A tyrosine on a strand of the cupin domain protein, flanked in sequence by a glutamate and an arginine, marked the site addressed by this nanobody. The structures were computed, and every effect on binding described here came from calculation rather than experiment.

Target sequence: MLDLAHIGERIRECRKKKMMTIRVLGEYTGLSAGYLSMLEQNKTSPNVDSLARICEALDIDIQYALEGEMPGKTVIHREEMSKHLYPEENMTVEVADFGQGESIFEYITIEPGESAKKEEYRHVFSEMCMVIKGTLNVEVEGKICSLHPGDSVYIKSRERHSISNPGKEPCVSIWVYHRDVPRRFERNENKIVK

Starting binder: QVQLQESGGGLVQPGGSLRLSCAASGDMSKFNAVGWYRQAPGHQRELVAVKSRGGSTTYTESVKGRFTISRDNARKMVYLQMNSLKPEDTAVYYCNAEVQRIIGARRSLVDYWGQGTQVTVSS

Predicted complex (target, then binder):
């Protein structure tokens, strides 16, 4: 559902989250600071070109700018999943976002062959995985495990990990993670890096 | 892709000072944190200092009061001022950048490392 009355507020919120001033946004978009200020206050409406430039600069979906957050869903069909391609990792990530709470479902496909890019990740969230098809190598804190269909792995909060497909066929896995709402967490000044 | 290059290492007498520099590629204002780590022969790499995007700093206990981390986002530099050096500070020092990357819906942290610079405190 379009929510045109709140476009300016959503833009301002996104800009502030990125610690960007109106002046910097103007430089990135080619729009005047005065225009951006009036737009954020809902005193003017953007045309499609201006909105597209702003969304690109803020790295947000134009659908979010127009509609805001979607209401919760109970069912997501496979074709409705948002699809993200990472060719350098030989990876496709399909996201089922129900718009409810902190739980995320992801369907990850890794094509066979060497990826151009190998990265080690960590998250504040824990996550679980089950392999559906093929073989998945998971390295967690230096320990490598090979997972086959039906096998599961649990990766604890902040554990360094990487995944790869050692086989000759596509590897498909389902991932679930929960994002705890921060209550009284400290940003890590006590964290030890291996 | 972030690339980091350290400089400023060398040989120094106990009690002396060195300033390490790290040149970064990319927009440093978007790094979640920058830091310095060190690795002595036969030991694991250990944290020395980290400075978050918000400005908070953390130092390992053995260097508190002697070492100071700073960053200059405009010049794309990270520094480690090392004073009152001791022989036990001898190590290879690595510059680190912690960068947020979004993959699917995941907010991931990725570490980038420089090649290291040798610091030797001779007795």
């Amino acid at each position: 559902m379009l929510d045109l009355a709140h476009i300016g507020e959503r833009i301002r919120e996104c800009r502030k989250k990125k610690m960007m001033t109106i002046r910097v946004l103007g430089e990135y978009t080619g729009l005047s600071a005065g225009y951006l200020s009036m737009l954020e206050q809902n005193k003017t409406s953007p045309n499609v070109d201006s909105l597209a430039r702003i969304c690109e600069a803020l790295d947000i979906d134009i659908q979010y700018a127009l509609e805001g957050e979607m209401p919760g869903k109970t069912v997501i069909h496979r074709e409705e999943m948002s699809k993200h391609l990472y060719p350098e990792e030989n990876m496709t990530v399909e996201v089922a976002d129900f718009g409810q709470g902190e739980s995320i479902f992801e369907y990850i496909t890794i094509e066979p062959g060497e990826s151009a890019k190998k990265e080690e990740y960590r998250h504040v969230f824990s996550e679980m995985c089950m392999v559906i098809k093929g073989t998945l190598n998971v390295e967690v804190e230096g320990k490598i495990c090979s997972l086959h269909p039906g096998d599961s792995v649990y990766i604890k909060s902040r554990e360094r990990h990487s995944i790869s497909n050692p086989g000759k066929e596509p590897c498909v896995s389902i991932w679930v993670y929960h994002r705890d709402v921060p209550r009284r967490f400290e940003r890590n000044e006590n964290k030890i890096v291996k | 892709q972030v690339q980091l290059q350290e400089s400023g290492g060398g040989l120094v007498q106990p009690g002396g000072s060195l300033r390490l520099s790290c040149a970064a590629s990319g927009d440093m204002s978007k790094f979640n944190a920058v830091g310095w780590y060190r690795q002595a022969p036969g030991h694991q790499r250990e944290l020395v200092a980290v400075k978050s995007r918000g400005g908070s700093t953390t130092y390992t206990e053995s260097v508190k009061g002697r070492f100071t981390i700073s960053r200059d986002n405009a010049r794309k530099m990270v520094y480690l001022q090392m004073n009152s050096l001791k022989p036990e500070d001898t190590a290879v020092y690595y510059c680190n950048a912690e960068v947020q990357r979004i993959i699917g819906a995941r907010r991931s942290l990725v570490d980038y490392w420089g090649q290291g610079t040798q610091v030797t405190v001779s007795s």

Numbering runs sequentially along each chain, not by an antibody scheme. In the starting model, the binder's CDR3 lay against that tyrosine, target Tyr121, and made most of the contacts. Each variant was built from and compared with the reference, meaning the best design up to that point.

## Arg53Lys and Ser56Phe

Neither Arg53 nor Ser56, both in the binder's CDR2, had a lasting contact with the target. All told, the variant was predicted to bind about as well as the starting design, which remained the reference. Lys53 formed a salt bridge with target Glu56, while Phe56 found no partner. A peripheral charge pair may gain little over leaving both groups in water.

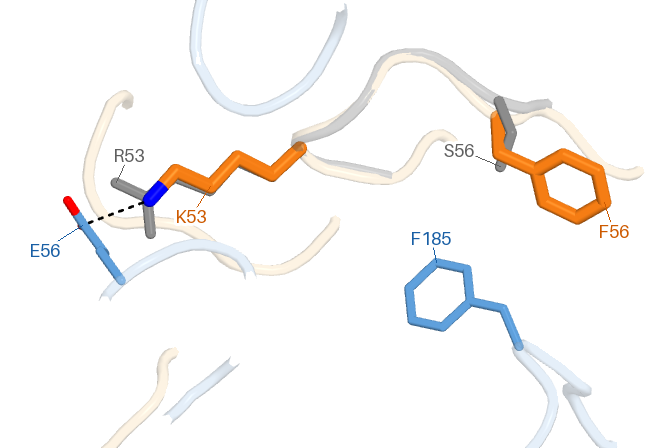
Arg53Lys and Ser56Phe, with old side chains in gray, new ones in orange, and target Glu56 and Phe185 in blue. Dashes in these pictures mark polar contacts in a single prediction; the text goes by what most predictions agree on, which may be fewer bonds.

## Arg101Ser and Leu109Gln

In CDR3, Arg101 formed salt bridges with target Glu89 and Glu119, close to the like charge of target Lys117. Binder Leu109 rested against target Arg122, their backbones hydrogen bonded. By prediction, the variant probably bound about equally, and it was set aside. Ser101 lost the bridges, Gln109 preserved both contacts, and binder Ser108 reached target His123. Relief of the repulsion from Lys117 may have offset the missing bridges.

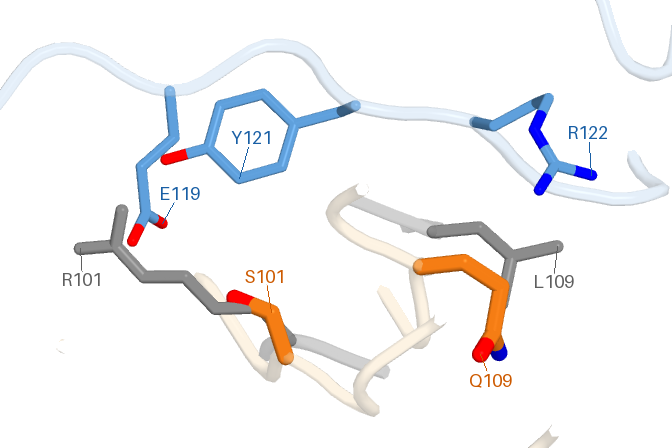
Arg101Ser and Leu109Gln with target Glu119, Tyr121 and Arg122.

## Glu98Gly and Arg106Tyr

CDR3's Glu98 paired with target Arg122 and Arg187. Binder Arg106 bridged to target Glu106 and Glu127 and lay against Trp175 and Tyr177. Predicted binding showed a large loss relative to the reference, and the variant was dropped. It could not be placed reliably on the target. Removing two sets of complementary charges was a plausible cause, though their shares could not be separated.

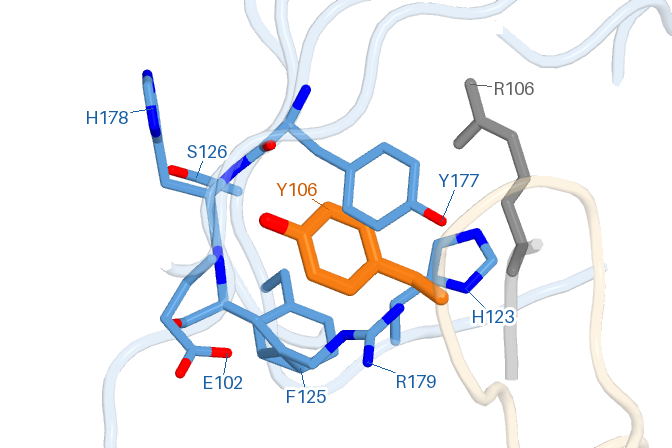
Arg106Tyr laid onto the reference pose, near target His123, Phe125, Tyr177 and Arg179.

## Ser56Arg and Ser108Asp

Ser56 in CDR2 had no stable partner, and Ser108 in CDR3 leaned on target Tyr121. Modelled binding with these replacements worsened, so neither was kept. Arg56 only grazed target Arg187, and Asp108 still met Tyr121. The contacts did not settle the cause, although a carboxylate against an aromatic ring, or one arginine near another, could be unfavorable.

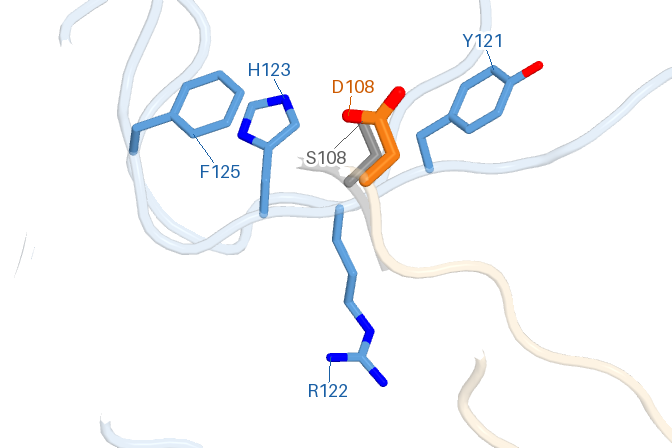
Ser108Asp with target Tyr121, Arg122, His123 and Phe125.

## Arg101Lys and Ala105Ser

Binder Arg101 paired with target Glu89 and Glu119. Further along CDR3, Ala105 touched target Ile104 and hydrogen bonded through its backbone to target Glu106. Given these replacements, the binder was predicted to bind much as before, and the reference stood. Lys101 retained both salt bridges, Ser105 added a hydrogen bond to target Arg179, and binder Arg107 gained one to the backbone of target Ile60. The new bonds may merely have replaced bonds to water.

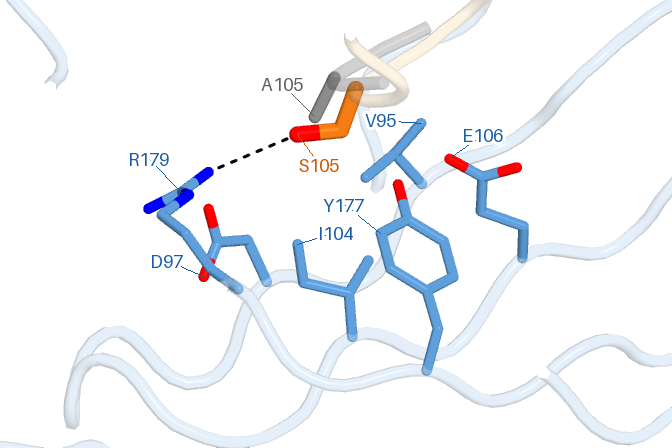
Ala105Ser with target Ile104, Glu106 and Arg179.

## Ala105Tyr and Leu109Gln

Binder Ala105 contacted target Ile104 and Glu106, while binder Leu109 lay along target Arg122. With both replaced, the binder was expected to bind about as tightly, and the variant was not adopted. Tyr105 spread over target His84, Val95, Asp97 and Ile104 but lost the backbone bond to Glu106. Gln109 kept only its backbone pairing. The added and lost contacts may have cancelled.

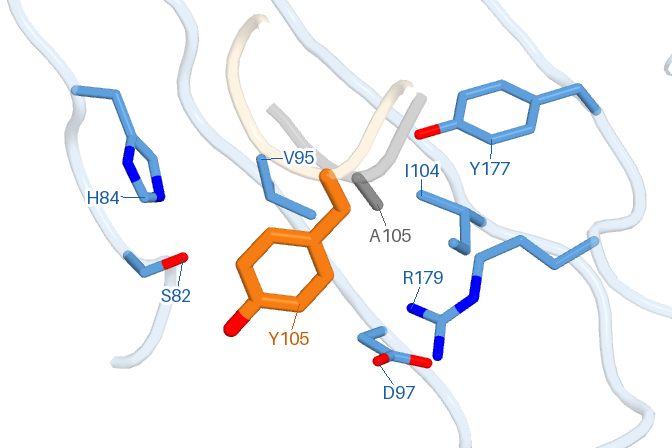
Ala105Tyr with target His84, Val95, Asp97 and Ile104.

## Arg101Asn and Val110Asn

Within CDR3, Arg101 held target Glu89 and Glu119 by charge, and Val110 nestled against target Glu119 and Tyr121. All told, the variant was predicted to bind far more weakly and was discarded. No dependable model of its complex emerged. Since serine had been tolerated at 101, suspicion fell on the loss of a nonpolar side chain at 110, or on disturbing both contacts with Glu119 at once, but neither replacement was tried alone.

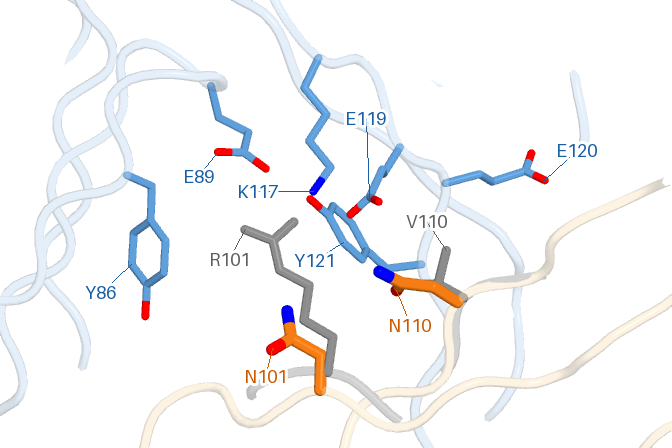
Arg101Asn and Val110Asn laid onto the reference pose, near target Glu89, Glu119 and Tyr121.

## Thr58Tyr and Ala105Tyr

Thr58 in CDR2 touched target Glu189, and Ala105 in CDR3 sat against target Ile104 and Glu106. As modelled, the variant probably bound about equally, leaving the reference in place. Tyr58 had no lasting partner. Tyr105 covered target Val95 and Asp97, again without the backbone bond to Glu106. There seemed to be room for a ring at 105, but no evident reward.

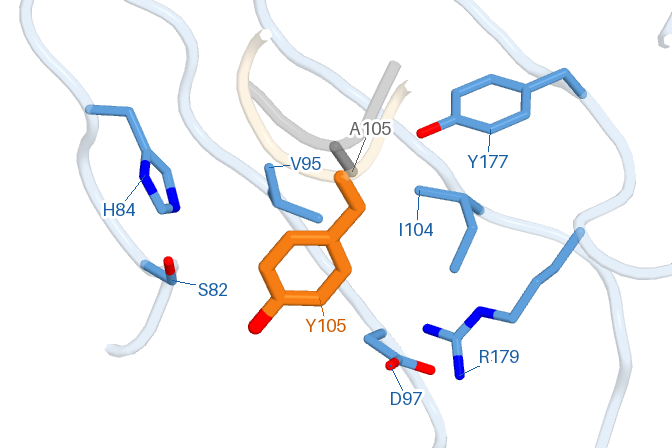
Ala105Tyr with target Val95, Asp97 and Ile104.

## Arg106Val and Arg107Trp

Binder Arg106 formed salt bridges with target Glu106 and Glu127, whereas its neighbor Arg107 only brushed target Arg122 and His123. The computed result for binding was a loss relative to the reference, and the pair was rejected. The binder shifted on the target. Val106 met target His123 and Tyr177, while Trp107 lay against target Lys18, Met20, Ala57 and Leu58. The new nonpolar contacts apparently could not make up for the lost charge pairs.

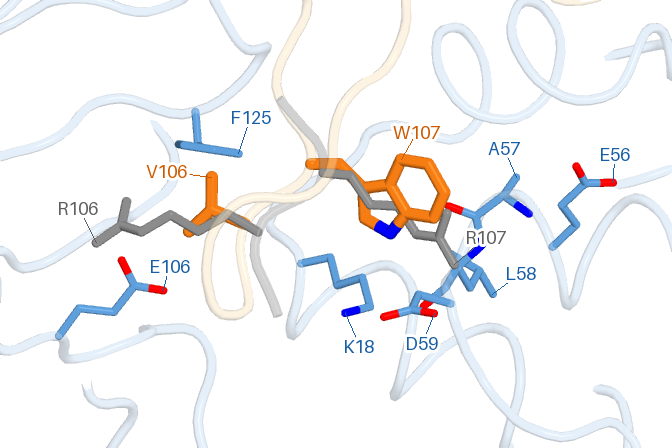
Arg106Val and Arg107Trp with target Lys18, Ala57, Leu58 and Glu106.

## Ser108Gln and Tyr112His

Binder Ser108 rested on target Tyr121, and Tyr112, at the end of CDR3, hydrogen bonded to target Glu119. Predicted binding with these replacements held, and the reference was unchanged. Gln108 stayed on Tyr121, while His112 lost the hydrogen bond and binder Arg101 gained packing against Glu119. This suggested that the bond from 112 was dispensable and that 108 could accept a longer neutral side chain.

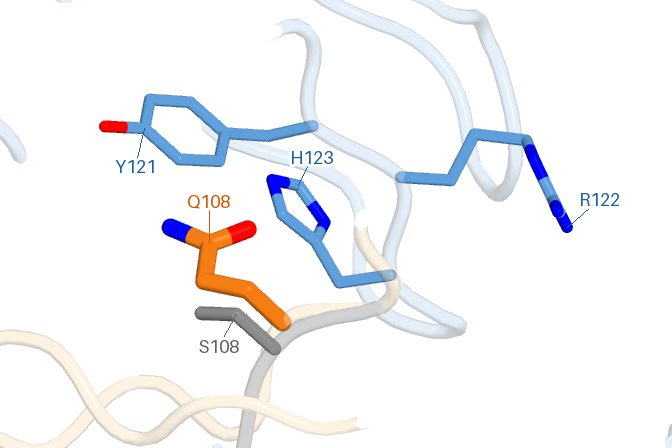
Ser108Gln with target Tyr121, Arg122 and His123.

## Arg53Ser, Ser56Ala and Arg106Val

CDR2's Arg53 and Ser56 had no stable partners, while binder Arg106 engaged target Glu106, Glu127, Trp175 and Tyr177. Given all three replacements, the binder was predicted to bind worse, so none was retained. Ser53 and Ala56 remained unengaged. Once more the binder shifted, and Val106 touched only target His123 and Tyr177. Two losses sharing this valine pointed to a need for positive charge at binder position 106.

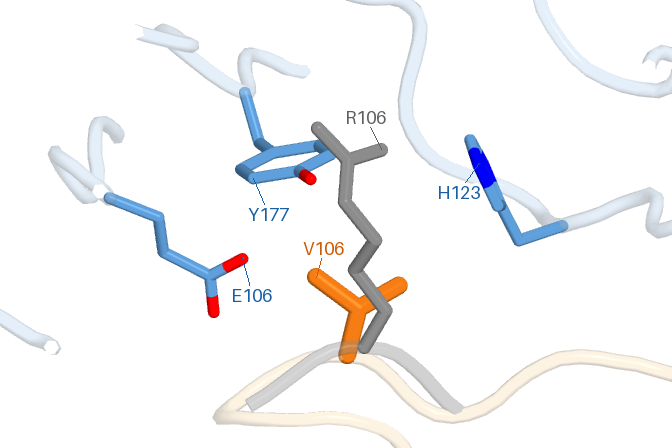
Arg106Val with target Glu106, His123 and Tyr177.

## Asn32Lys and Arg106Lys

Asn32 in CDR1 skimmed target Arg187, and binder Arg106 lay along target Trp175 and Tyr177 while pairing with Glu106 and Glu127. With the two lysines, the binder was expected to bind more tightly, and this variant became the reference. Lys106 kept the salt bridge to Glu127 and the backbone bond to Tyr177, fitting against both residues as well as target Glu106 and Phe125. Lys32 made only glancing contact with target Tyr28. A slimmer cation may have suited the acidic, aromatic pocket better, though the two replacements were not separated.

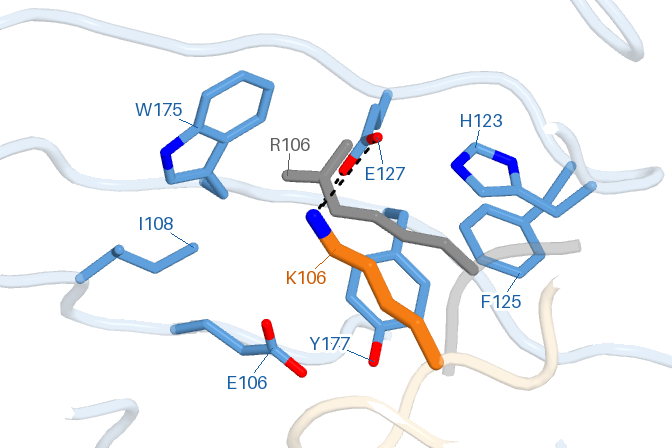
Arg106Lys with target Glu106, Phe125, Glu127, Trp175 and Tyr177.

## Arg53Met and Gly54Lys

In the new reference, CDR2's Arg53 lightly touched target Tyr28 and Glu56, and binder Gly54 just reached target Glu27. All told, the variant was predicted to bind no differently and was not carried forward. Met53 found no partner, while Lys54 lay on Tyr28 and hydrogen bonded to its backbone. Pinning a flexible side chain at the rim may have cost about as much as it returned.

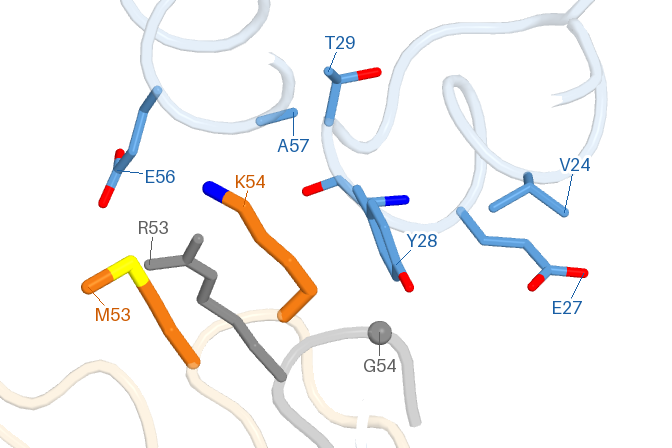
Arg53Met and Gly54Lys with target Glu27, Tyr28 and Glu56.

## Arg53Phe, Val110His and Asp111Gln

Binder Arg53 grazed target Tyr28 and Glu56. In CDR3, Val110 sat on target Glu119 and Tyr121, and Asp111 formed salt bridges with target Arg122 and Arg160. By prediction, the variant probably bound better, and all three replacements entered the reference.

Gln111 gave up the bridges but paired its backbone with that of target Glu120, hydrogen bonded to Arg160 and lay against both residues and Tyr121. Binder Glu98 and framework Tyr37 now engaged Arg160 too. His110 stayed on Tyr121 and hydrogen bonded to Glu119, which lost its bridge to binder Arg101. Phe53 had no lasting contact. The closer fit around Glu120 and Arg160 was a likely reason, although no single replacement could be credited.

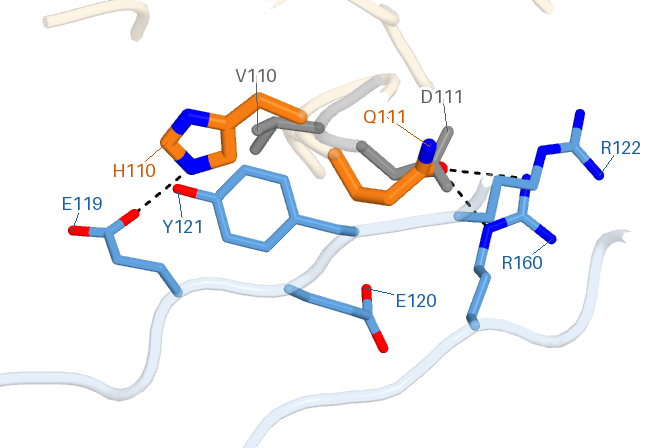
Val110His and Asp111Gln with target Glu119, Glu120, Tyr121, Arg122 and Arg160.

## Ser108Lys and His110Leu

Binder Ser108 and His110 both touched target Tyr121, and the histidine also bonded to target Glu119. The computed result for binding was a gain, making this variant the reference. Lys108 stretched across target Tyr121 and His123, and Leu110 settled against Glu119 and Tyr121. Binder Arg101 recovered its salt bridge to Glu119, and binder Arg107 gained one to target Asp61. Fuller cover of the tyrosine and the added charge pairs may explain the gain, which belonged to the two replacements together.

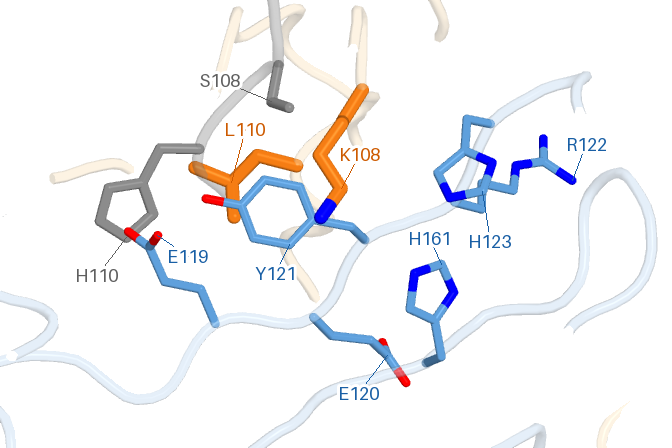
Ser108Lys and His110Leu with target Glu119, Tyr121 and His123.

## Ser52Arg and Arg101Met

Ser52 in CDR2 had no stable partner. Binder Arg101 now bridged target Glu89 and Glu119 and also lay against Tyr121, hydrogen bonding to it. Predicted binding with these replacements worsened sharply, and the reference stood. The variant had no reliable placement from which to read contacts. Losing the charge at 101 may have mattered, but serine had been tolerated there in the starting design, so a bulky arginine at 52 was also a plausible cause.

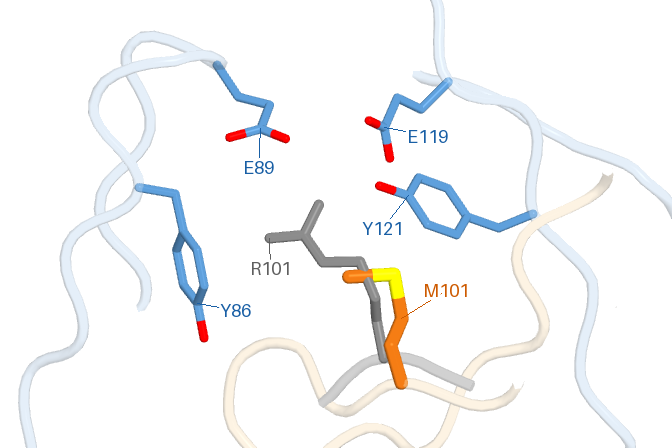
Arg101Met with target Tyr86, Glu89, Glu119 and Tyr121.

## The final design

The best design carried Asn32Lys, Arg53Phe, Arg106Lys, Ser108Lys, Val110Leu and Asp111Gln. It was predicted to bind far better than the start, and its interface was modelled with confidence. In that model, binder Phe53 rested on target Tyr28, and binder Arg107 paired with target Asp59 and Asp61.

Final binder: QVQLQESGGGLVQPGGSLRLSCAASGDMSKFKAVGWYRQAPGHQRELVAVKSFGGSTTYTESVKGRFTISRDNARKMVYLQMNSLKPEDTAVYYCNAEVQRIIGAKRKLLQYWGQGTQVTVSS

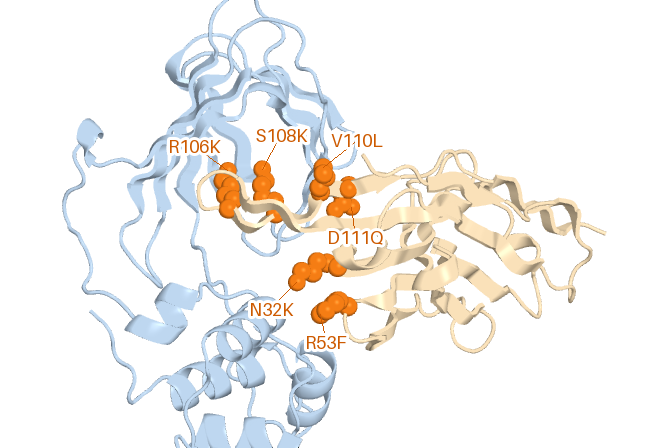
The final complex, with the target in pale blue, the binder in pale orange, and side chains that differ from the start as orange spheres.

## What the target wanted

The predictions favored an interface carried by CDR3. At binder position 106 they favored a long, positive side chain reaching target Glu106 and Glu127, with lysine in the best design. Around target Tyr121, the preferred binder combination was lysine at 108, nonpolar leucine at 110 and neutral glutamine at 111, with the backbones of 109 and 111 paired to target Arg122 and Glu120. The best design also retained binder Glu98 facing target Arg122 and Arg160, binder Arg101 facing target Glu89 and Glu119, and binder Ile103 against target Tyr86 and Tyr121.

The predictions disfavored variants with an uncharged residue at binder position 106. They also disfavored those containing Glu98Gly, Ser108Asp, Arg101Asn with Val110Asn, or Ser52Arg with Arg101Met, though none of these replacements was tested alone. Variants that added bulk at 105 or polar contacts from CDR2 brought no predicted gain.